# A minibinder at the N-terminal strand of a cupin protein

The target was a cupin domain-containing protein from *Stutzerimonas stutzeri*.

Target sequence: CPMSILVENGHGENSDEIVKEIIGMGLFPHECCENEIPLGVCIYNADLHFFVISGELEIEADGFPISAHSGAYVHISAGTAHQLIPYENARIYVGGYTKHKAASMSAYVSDA

Starting binder: NRGPPKAMLFFNVESGQYLVRVYKKKEGIYEAVIIDEEGEETSYILEAKSVNEVFEKTLEILEQ

Predicted starting complex, target first:
């Protein structure tokens, strides 16, 4: 399975509509503000889905920066090493695999 | 320049790393440009009916 990142624009910034979209994907919505976004290089063993509702995120993979502004949907496939760099008080909704935010936000930092 | 892209894709496959810019030309018609590791547009230009179809077609090209 290839390692990939998708940033798709046009999803808007309305929290209620984004929550519905996440539930429609079979996931649990978790709102994360800038200080809750894991820093450093992350690799998850499951797909990561999130929506940017305000601010901006830079997503770095293998030295390639991809910007996600408010209104973007982001999908990072399992196994893809990435780093999220928040700007302008970034706020996102993450699609988690459990209703418990902490468990859904479990991150692994890349092996040094 | 085609204006802002509808979507951006990043692929890390056996043949290398690729960035893809996806542009909406009109409803139901998308065009994608595959960009190599040096930041240069390749000769591959794809048309598709959705961003997901761009993803699938790009992967087919990159994995042969």
């Amino acid at each position: 399975c290839p390692m990939s990142i998708l940033v798709e624009n046009g999803h808007g910034e309305n929290s209620d509509e984004i929550v519905k979209e996440i539930i429609g994907m079979g996931l649990f919505p978790h709102e994360c503000c800038e200080n809750e976004i894991p820093l450093g290089v992350c690799i998850y063993n499951a797909d990561l889905h999130f929506f940017v509702i305000s601010g901006e995120l830079e997503i770095e993979a293998d030295g390639f920066p991809i910007s996600a502004h408010s209104g973007a949907y982001v999908h990072i496939s399992a196994g893809t090493a990435h780093q999220l760099i928040p700007y302008e008080n970034a706020r996102i909704y993450v699609g988690g695999y459990t209703k418990h935010k902490a468990a859904s936000m479990s991150a692994y930092v890349s092996d040094a | 320049n085609r204006g802002p892209p509808k979507a951006m894709l990043f692929f890390n496959v056996e043949s290398g790393q690729y960035l893809v810019r996806v542009y909406k030309k009109k409803e139901g018609i998308y065009e994608a440009v595959i960009i190599d590791e040096e930041g240069e547009e390749t000769s591959y230009i794809l048309e598709a009916k959705s961003v997901n179809e761009v993803f699938e077609k790009t992967l087919e090209i990159l994995e042969q």

All structures and binding outcomes described here were computed, not measured.

## The binder's first strand and helix

The first candidate combined Lys6→Leu and Gln17→Ile, and its predicted affinity was lower than that of its parent, the starting design. In the parent's first strand, Lys6 lay against target Glu8 and hydrogen-bonded to target Asn9 through both backbone and side chain. Gln17, in the second strand, rested on target Phe64. The candidate could not be placed reliably. Leucine lacks lysine's charge and side-chain hydrogen bonding, a possible cost, although either swap could have been responsible.

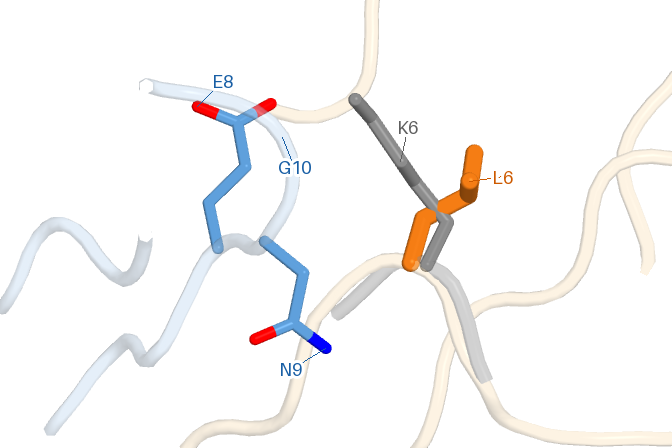
Lys6→Leu overlaid on the parent's pose near target Glu8, Asn9 and Gly10, with the old side chain gray, the new one orange and target residues blue. Here and below, any dashes link polar atoms that lie close in one sampled model; the discussion ignores those that don't recur across predictions.

Phe10→His with Asn12→Glu was disfavored by the calculation. Binder Phe10 had paired its backbone with target Ile5 and set its ring among target Ile5, Ala61, Asp62 and Phe64. Binder Asn12 had hydrogen-bonded to target Met3 and Asp62. No dependable pose emerged, perhaps because histidine offered less nonpolar surface or because glutamate repelled Asp62.

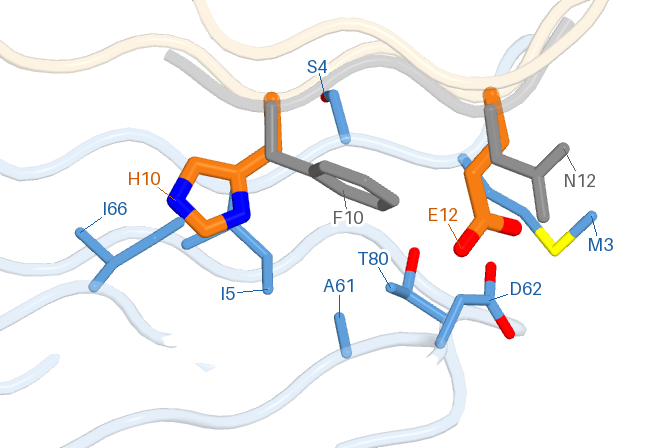
Phe10→His and Asn12→Glu overlaid on the parent's pose near target Met3, Ile5, Ala61 and Asp62.

Val51→Ile, in the binder's helix, was expected to give a weaker binder. Valine had touched target Glu8, while the isoleucine candidate had no trustworthy placement. The contacts did not explain why one extra carbon mattered, and the starting design remained the parent.

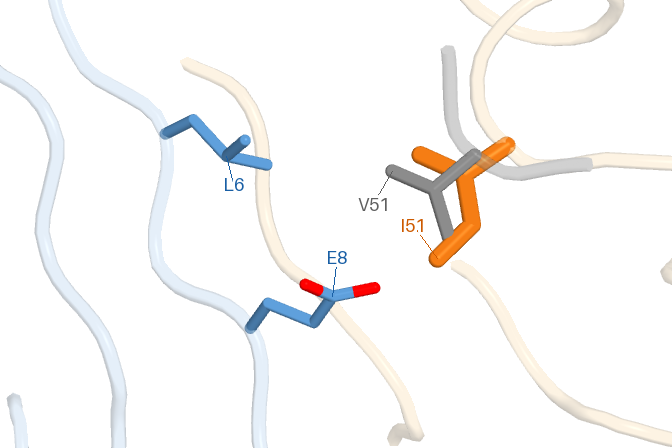
Val51→Ile beside target Leu6 and Glu8.

## Along the paired strands

With Leu9→Met and Lys25→Leu, predicted affinity was higher. Binder Leu9 had touched target Leu6, and the longer, flexible methionine also reached target Met3. Binder Met8 gained contact with target Val7, and binder Phe10 added backbone bonding to target Ser4, although binder Asn12 lost target Met3 and Lys6 lost its side-chain bond. Position 25 made no consistent target contact with either residue. Methionine was thus the likelier contributor, but it was not tested alone. Both swaps passed into the new parent.

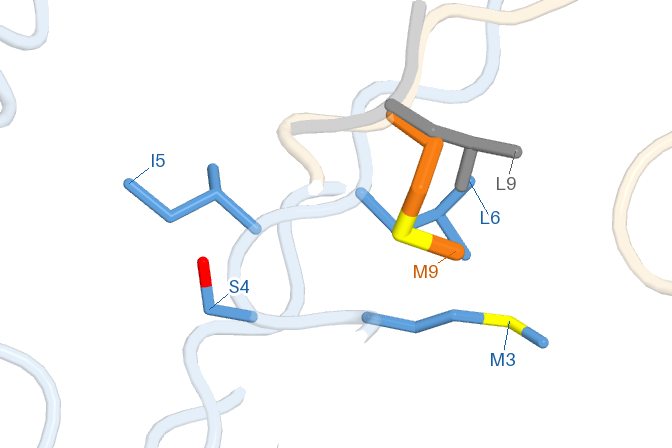
Leu9→Met facing target Met3, Ser4, Ile5 and Leu6.

Phe10→Tyr was strongly favored by the calculation. The binder's ring retained its contacts with target Ile5, Ala61, Phe64 and Ile66, and the residue now also touched and hydrogen-bonded to target Asp62. Tyrosine probably suited this site because it could cover a nonpolar patch while offering a hydroxyl to the acid at its rim. This candidate became the parent.

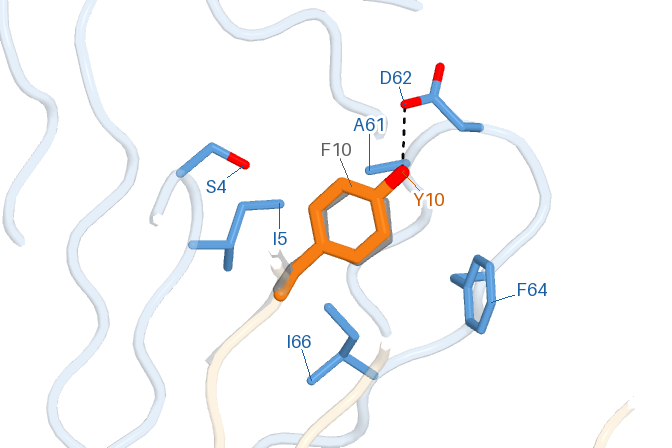
Phe10→Tyr among target Ile5, Ala61, Asp62, Phe64 and Ile66.

Predicted affinity was much lower after Lys6→Glu. Binder Lys6 had paired its backbone with target Asn9, and the candidate lacked a credible pose. Glutamate can make the same backbone bonds, so a likelier cause was its negative charge close to target Glu8.

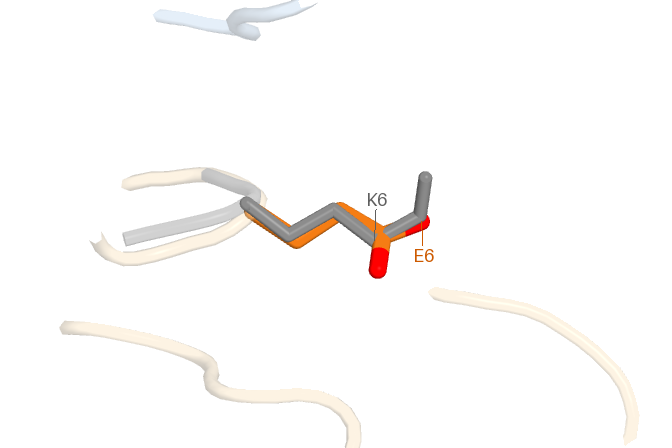
Lys6→Glu, with no target residue near enough to be drawn.

## The surfaces flanking the strand pair

Pro5→Ala together with Leu19→Tyr was expected to make a far weaker binder. In the binder's opening loop, alanine preserved proline's backbone bond to target Asn9. In the second strand, Leu19 had touched target Phe64 and Ile66, whereas tyrosine met only Phe64. The flat ring may have fitted less well than leucine, though losing proline's rigidity could also have mattered.

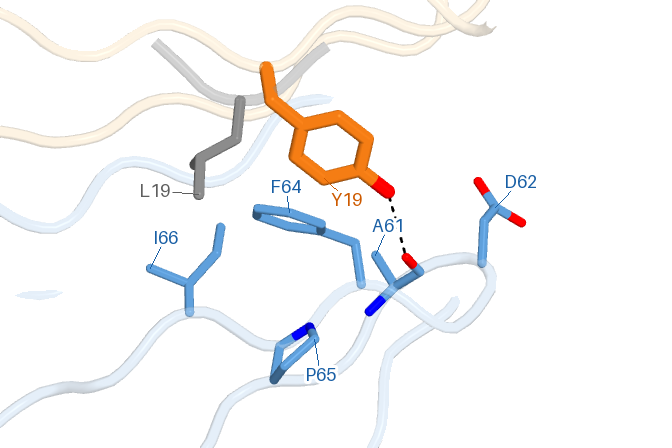
Leu19→Tyr near target Phe64, Pro65 and Ile66.

The calculation strongly disfavored Met9→Val with Leu59→Phe. Both positions held their partners: target Met3 and Leu6 for the valine, and target Pro2 for the phenylalanine in the helix. Some contacts appeared nearby, but binder Tyr10 lost its hydrogen bond to target Asp62, and binder Gln17 left target Phe64. The altered side-chain shapes may have shifted the binder enough to disturb the opposite side of the interface.

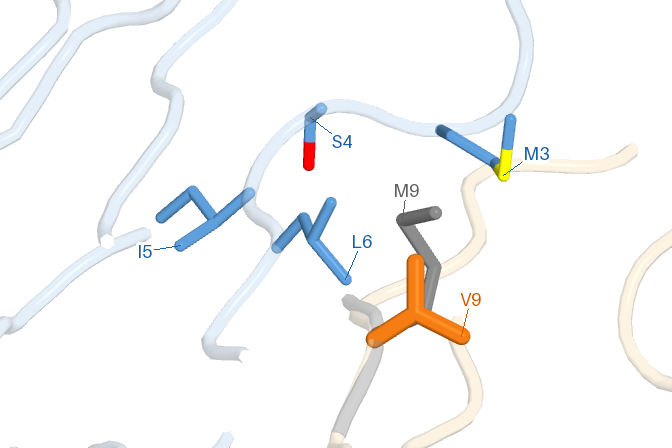
Met9→Val facing target Met3, Ser4, Ile5 and Leu6.

Tyr10→Glu gave a much lower predicted affinity. Binder Tyr10 had covered the patch around target Ile5 and Phe64 and bonded to target Asp62, and its replacement left the complex without a reliable arrangement. Glutamate presumably put a charge against nonpolar surface and another acid beside the aspartate.

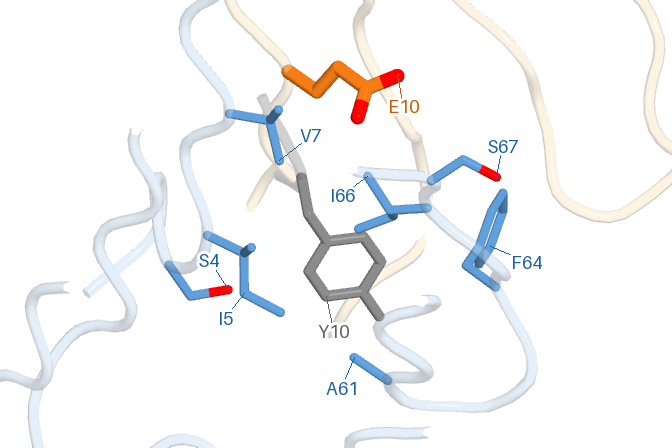
Tyr10→Glu overlaid on the parent's pose near target Ile5, Ala61, Phe64 and Ile66.

Val51→Ile, tried on the parent that now carried Met9, Leu25 and Tyr10, was expected to yield a stronger binder. Valine had no persistent target contact in this background, while isoleucine reached target Leu6 and Glu8. Binder Lys6 regained its side-chain bond to target Asn9, although binder Ala7 and Met8 each lost some contact. The extra carbon probably closed a gap. The swap, disfavored in the starting design, evidently depended on its background, and this time it entered the parent.

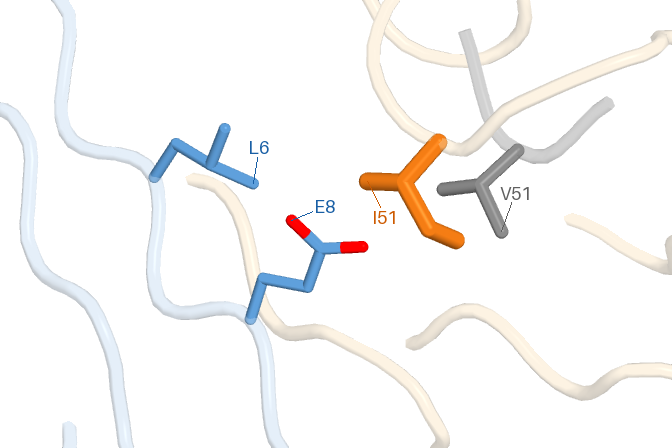
Val51→Ile beside target Leu6 and Glu8.

## The edges of the interface

Gln17→Val and Glu37→Gln together were disfavored by the calculation. Binder position 17 still rested on target Phe64, and position 37, in a loop, only grazed that ring before and after. These unchanged contacts offered no explanation.

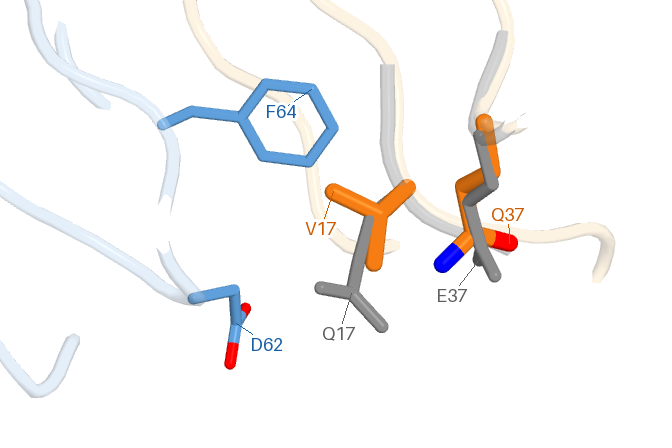
Gln17→Val and Glu37→Gln near target Asp62 and Phe64.

Lys6→Glu, repeated on the current parent, was expected to be a much weaker binder. Here the binder's lysine had bonded to target Asn9 through its side chain as well as its backbone. Glutamate cannot donate that side-chain bond and may have repelled target Glu8. Again, no convincing pose was found.

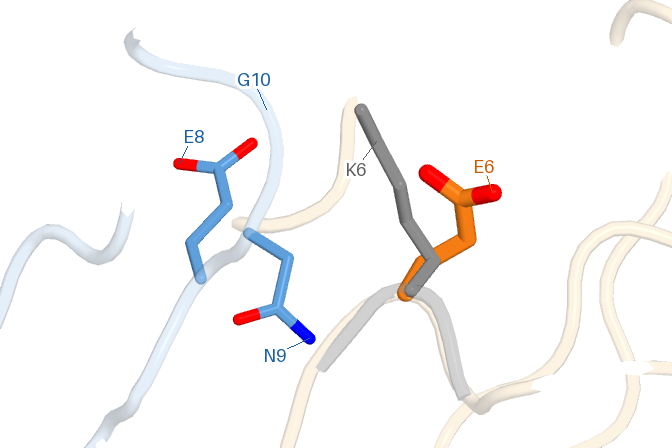
Lys6→Glu overlaid on the parent's pose near target Glu8, Asn9 and Gly10.

For Ala7→Leu with Ile51→Ala, predicted affinity was lower. Binder Ala7 had only skimmed the target strand, and leucine made fuller contact with target Leu6 and Glu8. However, the shortened residue 51 touched only Glu8, and binder Phe55 also lost Leu6. Moving bulk from helix to strand apparently did not preserve the fit.

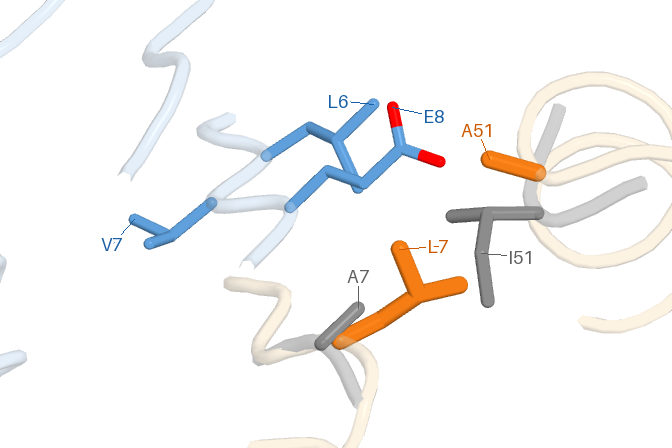
Ala7→Leu and Ile51→Ala around target Leu6, Val7 and Glu8.

Ala7→Lys alone was heavily disfavored in the calculation. The binder's alanine had lain lightly along target residues Leu6 to Asn9, and the lysine candidate could not be positioned with confidence. Although target Glu8 offered an opposite charge, the site may have had too little room for a long side chain.

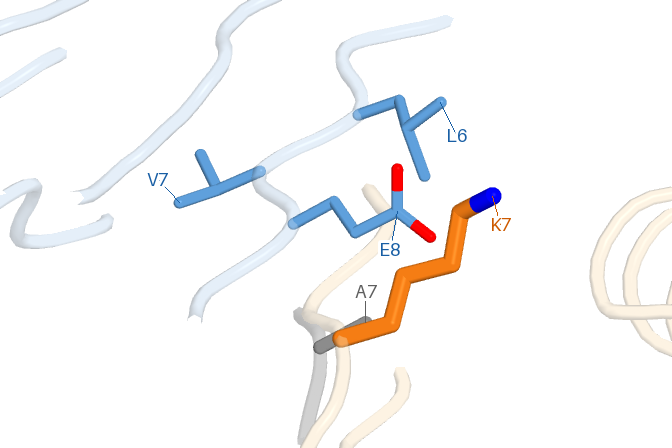
Ala7→Lys beside target Leu6, Val7 and Glu8.

A weaker binder was expected from Val13→Ile with Glu37→Arg. Binder position 13 stayed at the fringe of target Pro2. Arginine, unlike the glutamate it replaced, lay against target Phe64 and hydrogen-bonded to the backbone of target Asp62. The added contacts did not account for the decline, and the parent was retained.

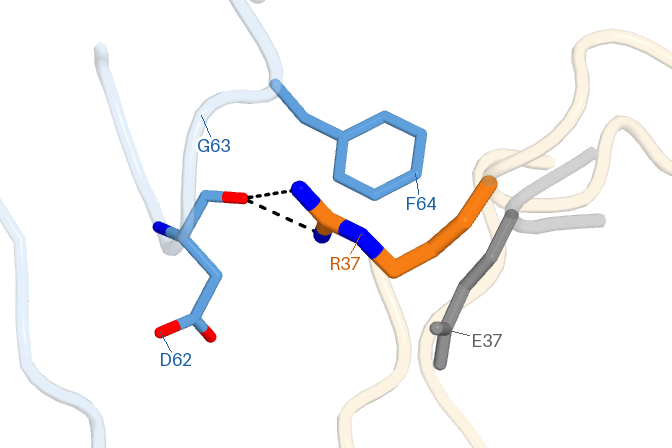
Glu37→Arg near target Asp62, Gly63 and Phe64.

## The face around target Ser4 and Leu6, and the strand pairing

Phe55→Thr left predicted affinity essentially unchanged. The binder's phenylalanine had reached from the helix to target Ser4 and Leu6, whereas threonine made no lasting contact. The ring therefore seemed to contribute little on balance, though the parent kept it.

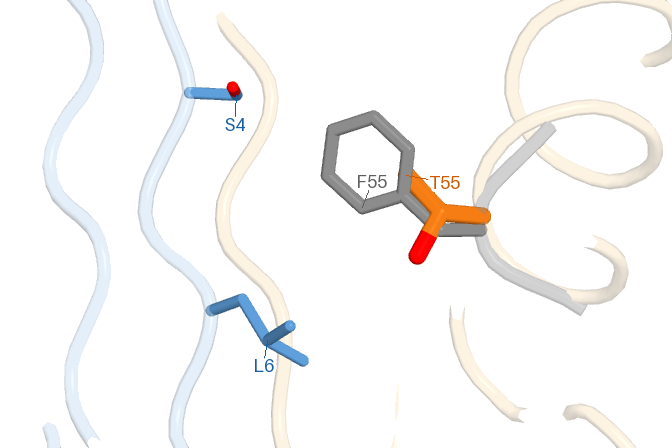
Phe55→Thr opposite target Ser4 and Leu6.

Lys6→Glu combined with Tyr10→Phe had a far lower predicted affinity. The binder adopted a different pose, leaving its partners at target Ile5, Asn9 and Asp62. Its Phe10 paired with the backbone of target Ile43 and Asn45 and touched target Tyr44 and Tyr108, while its Glu6 brushed target Val41. Each swap had been the less favored option when compared singly, so both probably helped unsettle the original site.

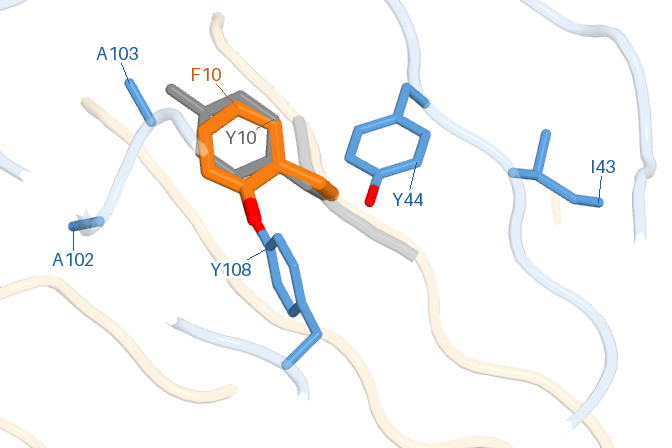
Tyr10→Phe, with the parent overlaid on the candidate's pose, near target Ile43, Tyr44 and Tyr108.

The calculation disfavored Phe11→Arg by a wide margin. Binder Phe11 had rested on target Ser4, but arginine made only glancing contact with target Pro2, Met3 and Ser4. Binder Ile51 also lost target Leu6, and binder Phe55 lost target Ser4. The ring may have supported the packing that held the helix against the target.

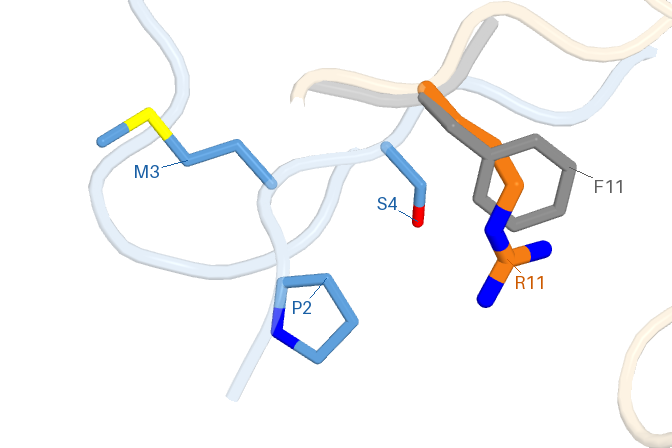
Phe11→Arg near target Pro2, Met3 and Ser4.

Met9→Tyr was expected to produce a much weaker binder. Tyrosine still touched target Leu6, but binder Ile51 and Phe55 both lost that residue, and Phe55 lost target Ser4 too. The rigid ring probably wedged the helix away where methionine had been able to bend.

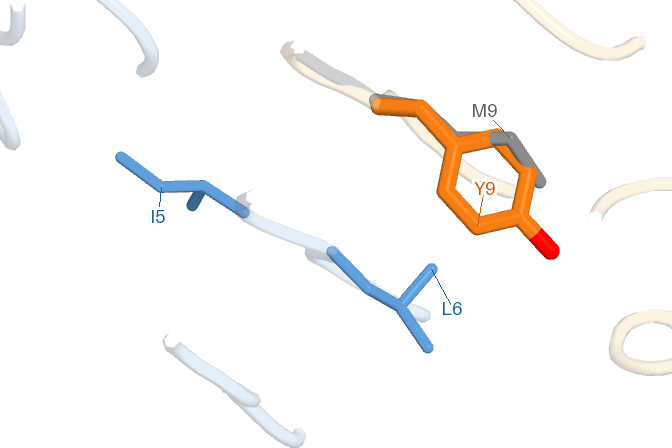
Met9→Tyr beside target Ile5 and Leu6.

## What the target wants from a binder

The best design was the parent carrying Leu9→Met, Lys25→Leu, Phe10→Tyr and Val51→Ile. Its interface was confidently modelled, and its predicted affinity was much higher than that of the starting design.

Final binder: NRGPPKAMMYFNVESGQYLVRVYKLKEGIYEAVIIDEEGEETSYILEAKSINEVFEKTLEILEQ

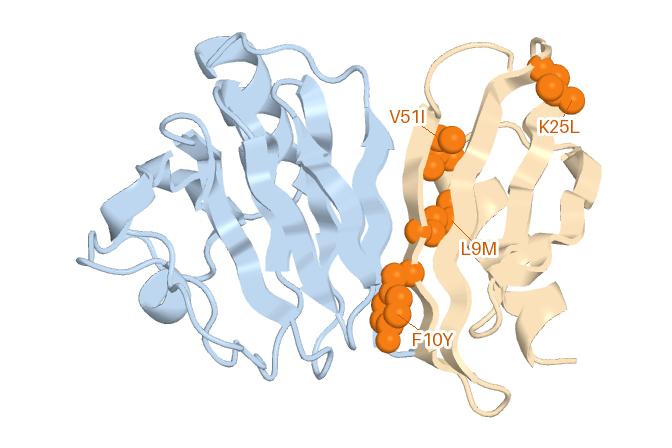
The final complex, with the target pale blue, the binder pale orange and the side chains that differ from the start as orange spheres.

The predictions favored a binder strand that paired with the target's N-terminal strand, with the backbones of binder residues 6, 8, 10 and 12 meeting target Asn9, Val7, Ile5 and Met3. The clearest side-chain preference was tyrosine at binder position 10, whose ring covered target Ile5, Ala61 and Phe64 while its hydroxyl could reach target Asp62. Binder Asn12 also bonded to that aspartate, and binder Gln17 and Leu19 completed the cover around target Phe64 and Ile66, though these three were never changed singly.

On the other face, around target Ser4 and Leu6, the predictions favored fitted nonpolar side chains on the binder: flexible methionine at 9, phenylalanine at 11 and, once the earlier swaps were in place, isoleucine at 51. The ring at 55 appeared dispensable. Near target Glu8 and Asn9, they favored lysine at binder position 6 and a small residue at 7.

The swaps to avoid, by these predictions, were glutamate at binder positions 6 or 10, long basic side chains at 7 or 11, and tyrosine at 9. Added contacts at the rim were no guarantee of higher predicted affinity, and a swap disfavored in one parent could be favored in another.